A protein surface rich in aromatic and aliphatic side chains poses a problem of fit: a binder has to cover an uneven, greasy patch while accommodating the polar groups around it. Here that surface belonged to a tetratricopeptide repeat-containing protein from Enterobacterales, and the design was a 66-residue minibinder.

Target sequence, possibly a single domain: MPGLNPLIISKINEANNLYKDGDIDGAVKSYITILDELDEAPGGRYKSTEARLIVMSLYKIYFSREDFLLAKKWAEEAFKFDVPERATSELINLGAAHLKLGEFNEAYECFLKAYEKGNQRAFREEDPVNRHGFNRHLRVI

Starting binder: MEETIKMLKKMSDDEIKKYLEKLAKAAKSDPAALTELHEVVFILLLSKNSSYKDIAFQFMREHRGL

Predicted starting complex, target first:
Amino acid sequence: MPGLNPLIISKINEANNLYKDGDIDGAVKSYITILDELDEAPGGRYKSTEARLIVMSLYKIYFSREDFLLAKKWAEEAFKFDVPERATSELINLGAAHLKLGEFNEAYECFLKAYEKGNQRAFREEDPVNRHGFNRHLRVI
Amino acid sequence: MEETIKMLKKMSDDEIKKYLEKLAKAAKSDPAALTELHEVVFILLLSKNSSYKDIAFQFMREHRGL
């Protein structure tokens, strides 16, 4: 992927492995450490594609742990990045957090905006680009 | 929400569409109807059933601002 730093990606992969191995707290600490490093780079974290990937990973972790207030926080953080015009993940993630918190009006607006941007693509069970599908996040019932 | 899922599973697609339209009319003046409307829409979106998703998408296109 053009523009990605191999050393940072290696650290992200190590954090991903901690998560896969069940060391959730370790994975989160590693992600935060990487974000702190990226804050020191010119332009700070919001100019970093690696930081955007980490923010989305932190959202996923907190959502899967049913910590929906923190999931909402990290879903909101994703909006601070320059995102691709066609991207709908930020809206789906925030809407999902709202839904789990019982904030139904807010969830509906997020999902409606996501549909306006991406139609059925925004709500696919699997997203080939970021591996986050709508049903994968919300498939509980 | 579990009771709403059970109710929807007993309904045909046409019955679900009619129910959504009934809720949409009531929601203009009744906040409880709006809450139930959102719940039904979210259940349809969360379903693996592609016809449920299509019902939800069509409803959202036709009823912006709910």

Every structure and binding outcome below was computed rather than measured. Each round made substitutions in the baseline, meaning the best design up to that point, and was judged against it.

## Round 1: L45→F

Variant L45→F was predicted to lower affinity sharply. In helix 3 of the binder, L45 had rested against the target's F111, F123 and F134, whereas the variant could not be placed reliably. A rigid ring was probably too bulky to fit among those aromatics.

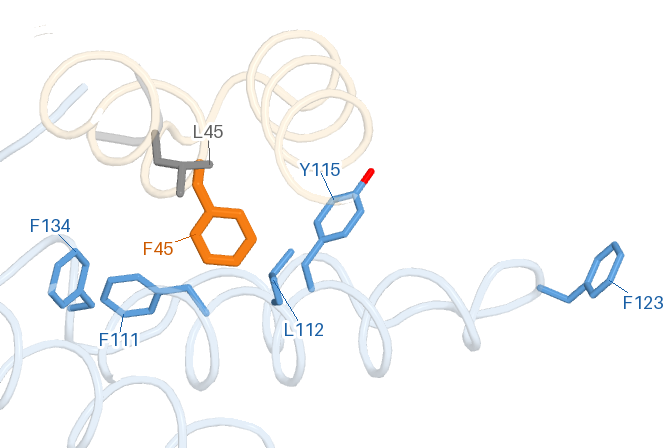
L45→F, with the old side chain in gray, the new one in orange, and target F111, L112, Y115, F123 and F134 in blue. Only one of the repeated predictions is pictured each time, with dashes for its possible hydrogen bonds; the description keeps to bonds found in a majority of the models.

## Round 2: E36→K

Next came E36→K, which gave a much tighter predicted binder and became the baseline. Neither side chain at this helix 3 position made steady contact with the target. Elsewhere, binder S50 and H63 gained backbone hydrogen bonds to target Q120 and Y108, respectively, and target I141 lost binder M1 but picked up Y52. The charge reversal may have acted indirectly, since no local contact explained the gain.

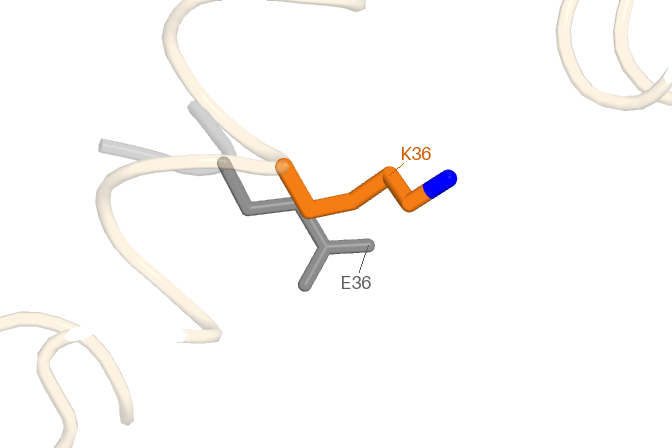
E36→K, with no target residue near enough to be drawn.

## Round 3: I5→L + I43→V

Predicted binding after I5→L + I43→V was greatly reduced. Both isoleucines, in helices 1 and 3, had touched target V140 and I141, while their replacements reached only I141. The binder also lost the S50 hydrogen bond and packing by Y52 and L66. Reshaping these side chains may have loosened the hold on the target's tail, but neither substitution was tested alone.

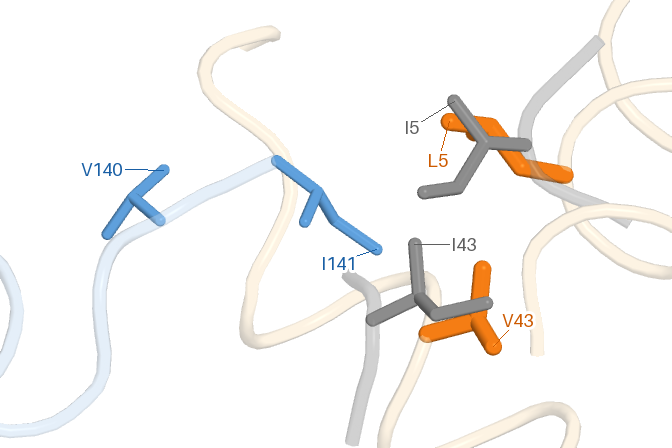
I5→L + I43→V beside target V140 and I141.

## Round 4: L66→N

In the predictions, L66→N badly underperformed the baseline. The binder's terminal leucine had lain against target Y108 and made a backbone hydrogen bond to N105. With asparagine, no trustworthy binding mode emerged. Since asparagine offers the same backbone, the missing nonpolar side chain was the likelier cause.

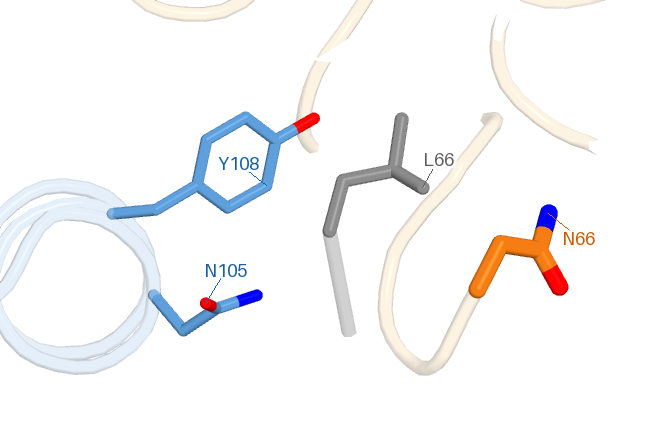
L66→N laid onto the earlier design's pose, near target N105 and Y108.

## Round 5: K9→P + R64→P

Variant K9→P + R64→P was computed to enhance affinity, and both substitutions were carried forward. K9 in helix 1 had only grazed target I141, and P9 made no lasting contact. In the binder's closing loop, R64 had leaned on target L112 and formed a salt bridge with E116, whereas P64 just brushed L112.

Meanwhile, binder H38 gained packing against target Y108, and binder K48 was no longer close to the similarly charged target R139. Those changes, or a stiffer backbone, may have outweighed the lost salt bridge. Neither proline could be credited individually.

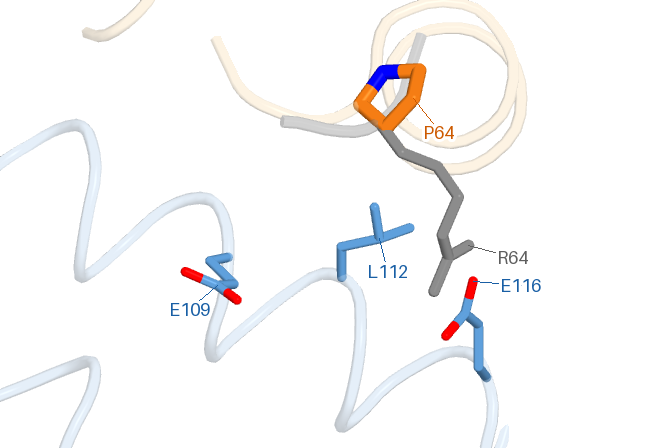
R64→P with target E109, L112 and E116.

## Round 6: K48→P

With K48→P, the modelled binder was about as tight as the baseline, which stayed in place. This loop lysine had sat against target E125, and proline made only glancing contact with E125 and L138. The lysine's packing apparently mattered little.

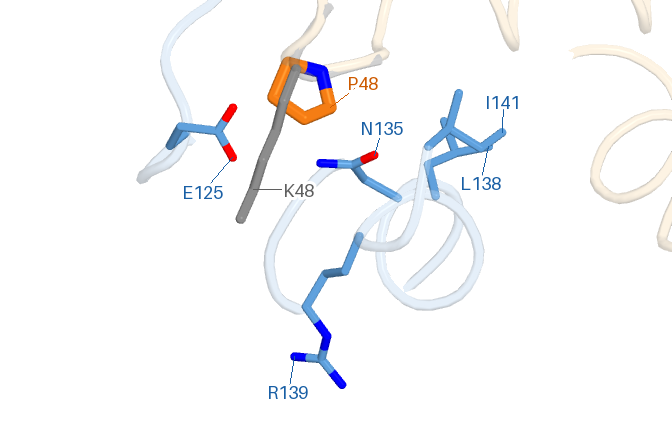
K48→P with target E125, N135, L138, R139 and I141.

## Round 7: F42→A

Predicted binding improved after F42→A, making this the new baseline. From helix 3, F42 had contacted target L99, F104, A107, Y108, F111 and F134, while alanine kept only L99 and F111. The binder shifted, bringing its M1 onto target L99 and F104 and its T35 onto F104. In exchange, binder M1, L45 and L46 left target F134, Y115 and V129, respectively.

A residue with extensive contacts is not necessarily a helpful one. The ring may have propped the helix in a less favorable position, with alanine letting it settle.

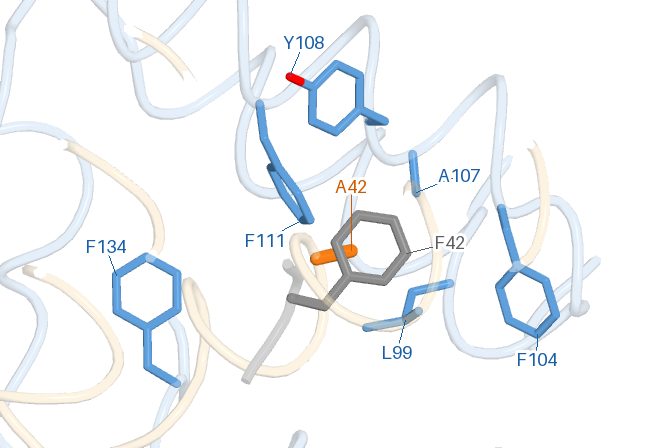
F42→A among target L99, F104, A107, Y108, F111 and F134.

## Round 8: L45→V

L45→V roughly matched the baseline in predicted affinity and was not kept. Valine reached target F111 and F123 just as leucine had, and binder M60 gained contact with F111. Taken with round 1, this suggested that the site tolerated a smaller aliphatic group better than a larger aromatic one.

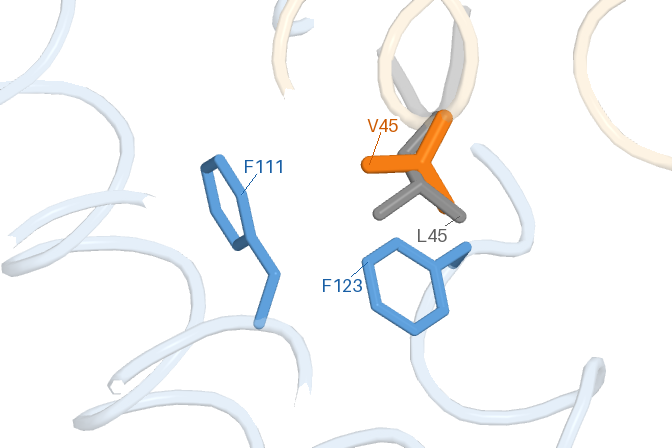
L45→V against target F111 and F123.

## Round 9: L34→F

Variant L34→F was predicted to preserve affinity, so the baseline stood. Leucine in helix 3 had skimmed target N105, and phenylalanine met it more fully, while binder L46 lost target L138. Laying more hydrocarbon against a polar amide probably offered little reward.

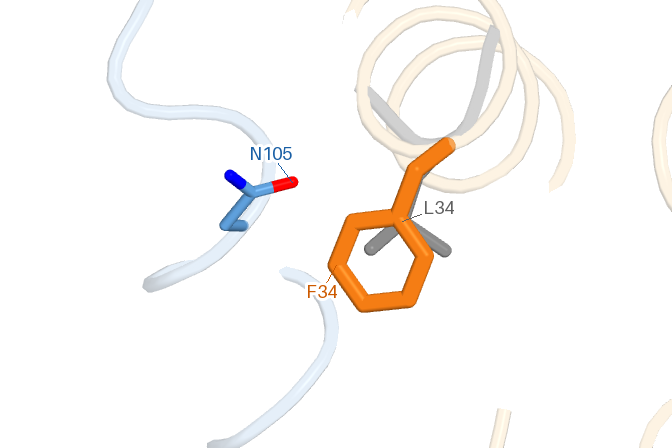
L34→F beside target N105.

## Round 10: H38→I

The substitution under evaluation was H38→I, and the predicted result was a far looser binder. Both side chains on helix 3 contacted target F104, N105 and Y108, but only histidine hydrogen-bonded to N105. The binder also moved, losing the hydrogen bond from its T35 to N105 and the contact of its L46 with target L138.

Isoleucine has no side-chain donor or acceptor, so depriving N105 of its polar partners was a plausible cause. Separating binder K48 from target R139, which lay close again in this baseline, evidently did not compensate.

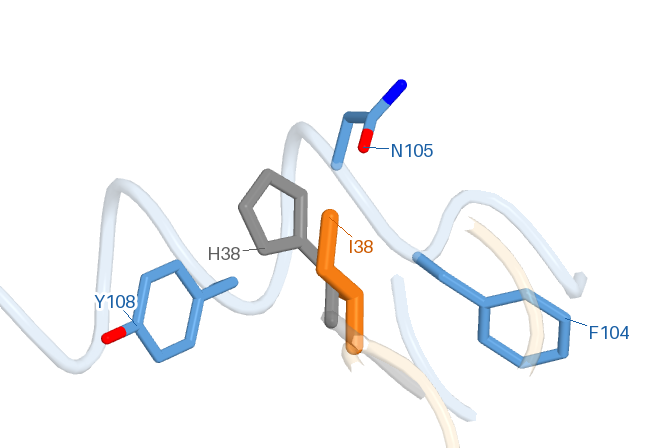
H38→I with target F104, N105 and Y108.

## Round 11: F57→M

Computed binding after F57→M was essentially unchanged, and phenylalanine stayed. At this helix 4 position, both residues nestled against target Y115, Q120 and F123, although the variant lost the contact between binder L46 and target L138. A flexible nonpolar chain seemed able to stand in for the ring.

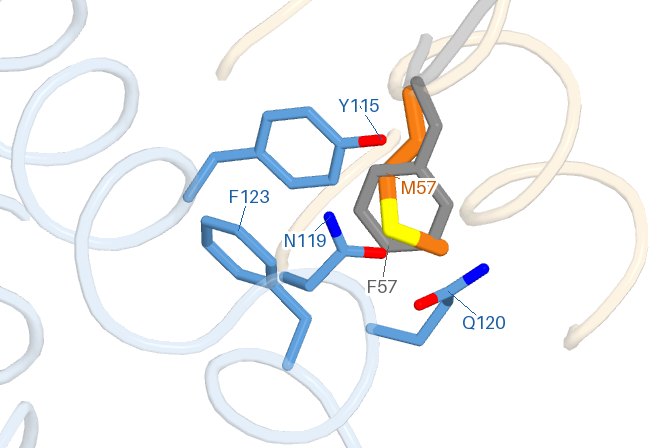
F57→M with target Y115, N119, Q120 and F123.

## Round 12: F57→Y

F57→Y came out about level with the baseline in the predictions and was not adopted. Tyrosine retained the contacts with target Y115, Q120 and F123. Binder R61 stopped packing against Y115, and binder K48 drew away from target R139. The added hydroxyl brought no apparent benefit.

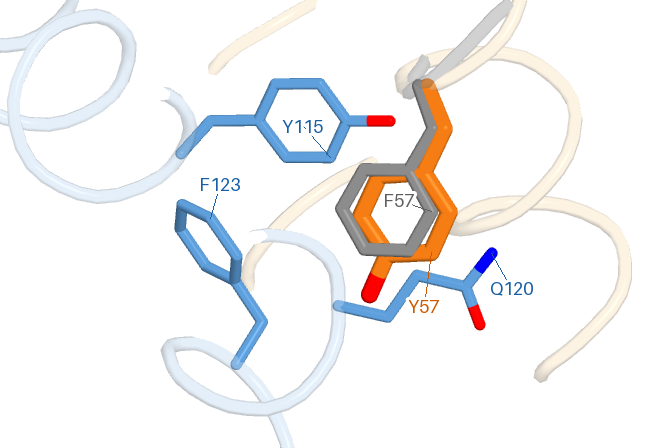
F57→Y with target Y115, Q120 and F123.

## Round 13: L45→D

Variant L45→D was modelled as strongly affinity-lowering. Leucine's contacts with target F111 and F123 gave way to a complex with no dependable arrangement. Burying a carboxylate between phenyl rings costs it its water without supplying a partner, which likely explained the result. Position 45 thus appeared sensitive to polarity as well as bulk.

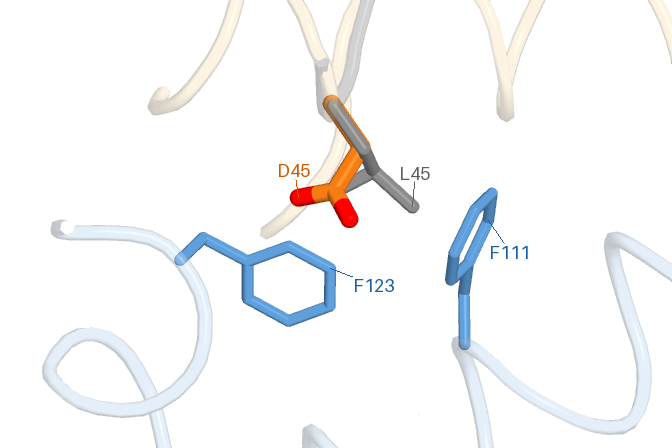
L45→D superimposed on the earlier design's pose, with target F111 and F123.

## Round 14: E39→D + L46→Q

The pair E39→D + L46→Q produced a much weaker predicted binder. In helix 3, E39 had lain against target F104, and L46 against A96, F111, F134 and L138. The variant found no convincing placement. A polar amide in that nonpolar pocket was a reasonable suspect, but shortening residue 39 could also have contributed.

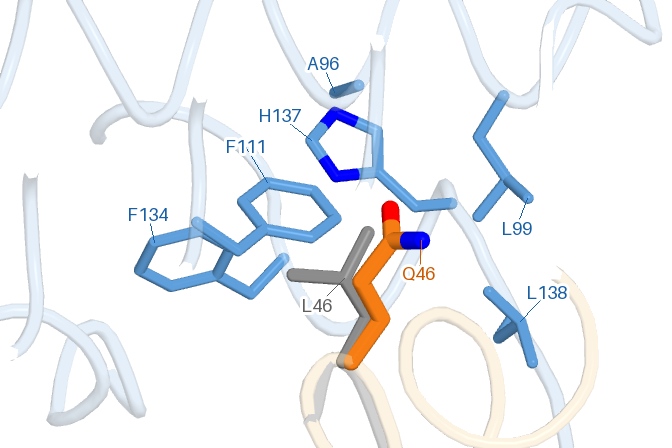
L46→Q laid onto the earlier design's pose, among target A96, L99, F111, F134, H137 and L138.

## Round 15: L34→I

Expected binding after L34→I stayed about the same, and the baseline was retained. Like leucine, isoleucine only grazed target N105. As in round 9, this peripheral position seemed indifferent to the shape of its nonpolar side chain.

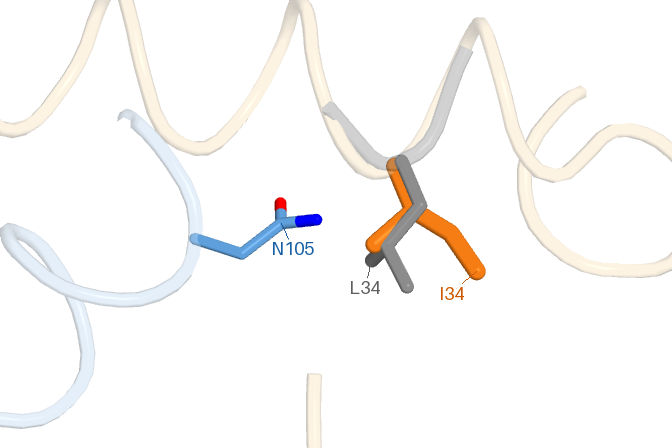
L34→I beside target N105.

## Round 16: M1→R + A42→R

M1→R + A42→R fell far short of the baseline in predicted binding. The binder's N-terminal M1 had covered target L99 and F104, and A42 had sat against L99 and F111. With both arginines, no reliable complex was obtained. Long, charged side chains probably suited this greasy patch poorly, although their separate effects were unresolved.

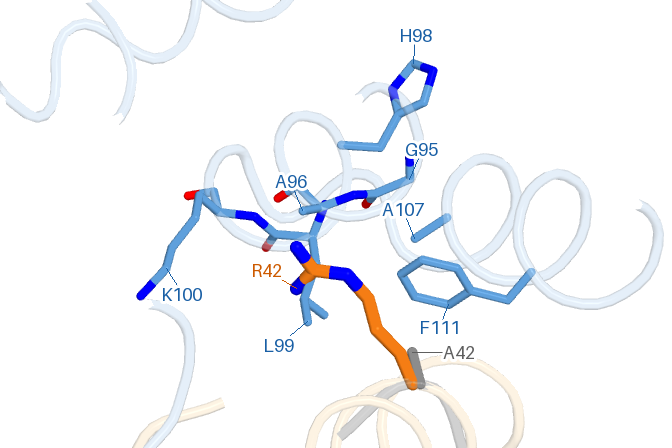
A42→R overlaid on the earlier design's pose, with target G95, A96, H98, L99, K100, A107 and F111.

## The resulting design

The best design carried K9→P + E36→K + F42→A + R64→P. It had a confidently modelled interface and was predicted to bind far better than the start.

Final binder: MEETIKMLPKMSDDEIKKYLEKLAKAAKSDPAALTKLHEVVAILLLSKNSSYKDIAFQFMREHPGL

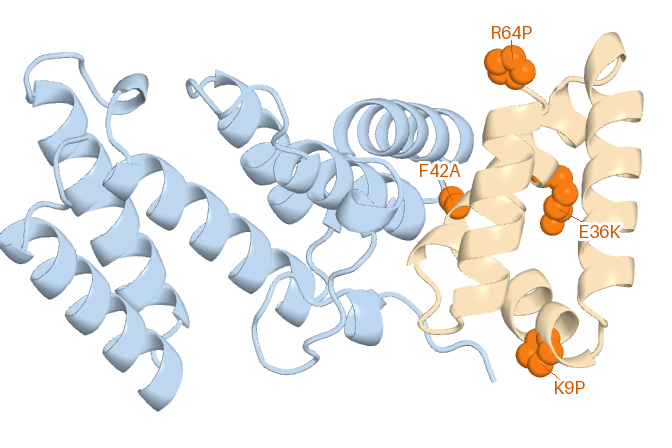
The whole final complex, with the target in pale blue, the binder in pale orange, and side chains that differ from the start as orange spheres.

The predictions favored a binder that laid modestly sized nonpolar side chains from helix 3 around target F111. That meant alanine rather than phenylalanine at 42, leucine or valine at 45, and probably leucine at 46. Beside this core, they favored hydrogen-bonding partners for target N105, supplied by H38 and T35. In helix 4, position 57 accepted phenylalanine, methionine or tyrosine, while M60 and R61, never varied, helped cover target Y115. Lysine was strongly preferred to glutamate at 36 despite making no steady contact, and positions 34 and 48 tolerated what was tried.

The predictions argued against an aromatic ring or a carboxylate at 45, against trading H38 for a purely nonpolar isoleucine, and, in an earlier baseline, against asparagine at 66. On the evidence of paired substitutions only, they also disfavored reshaping I5 and I43, shortening E39 while making 46 polar, and putting arginines at 1 and 42, opposite the target's nonpolar face.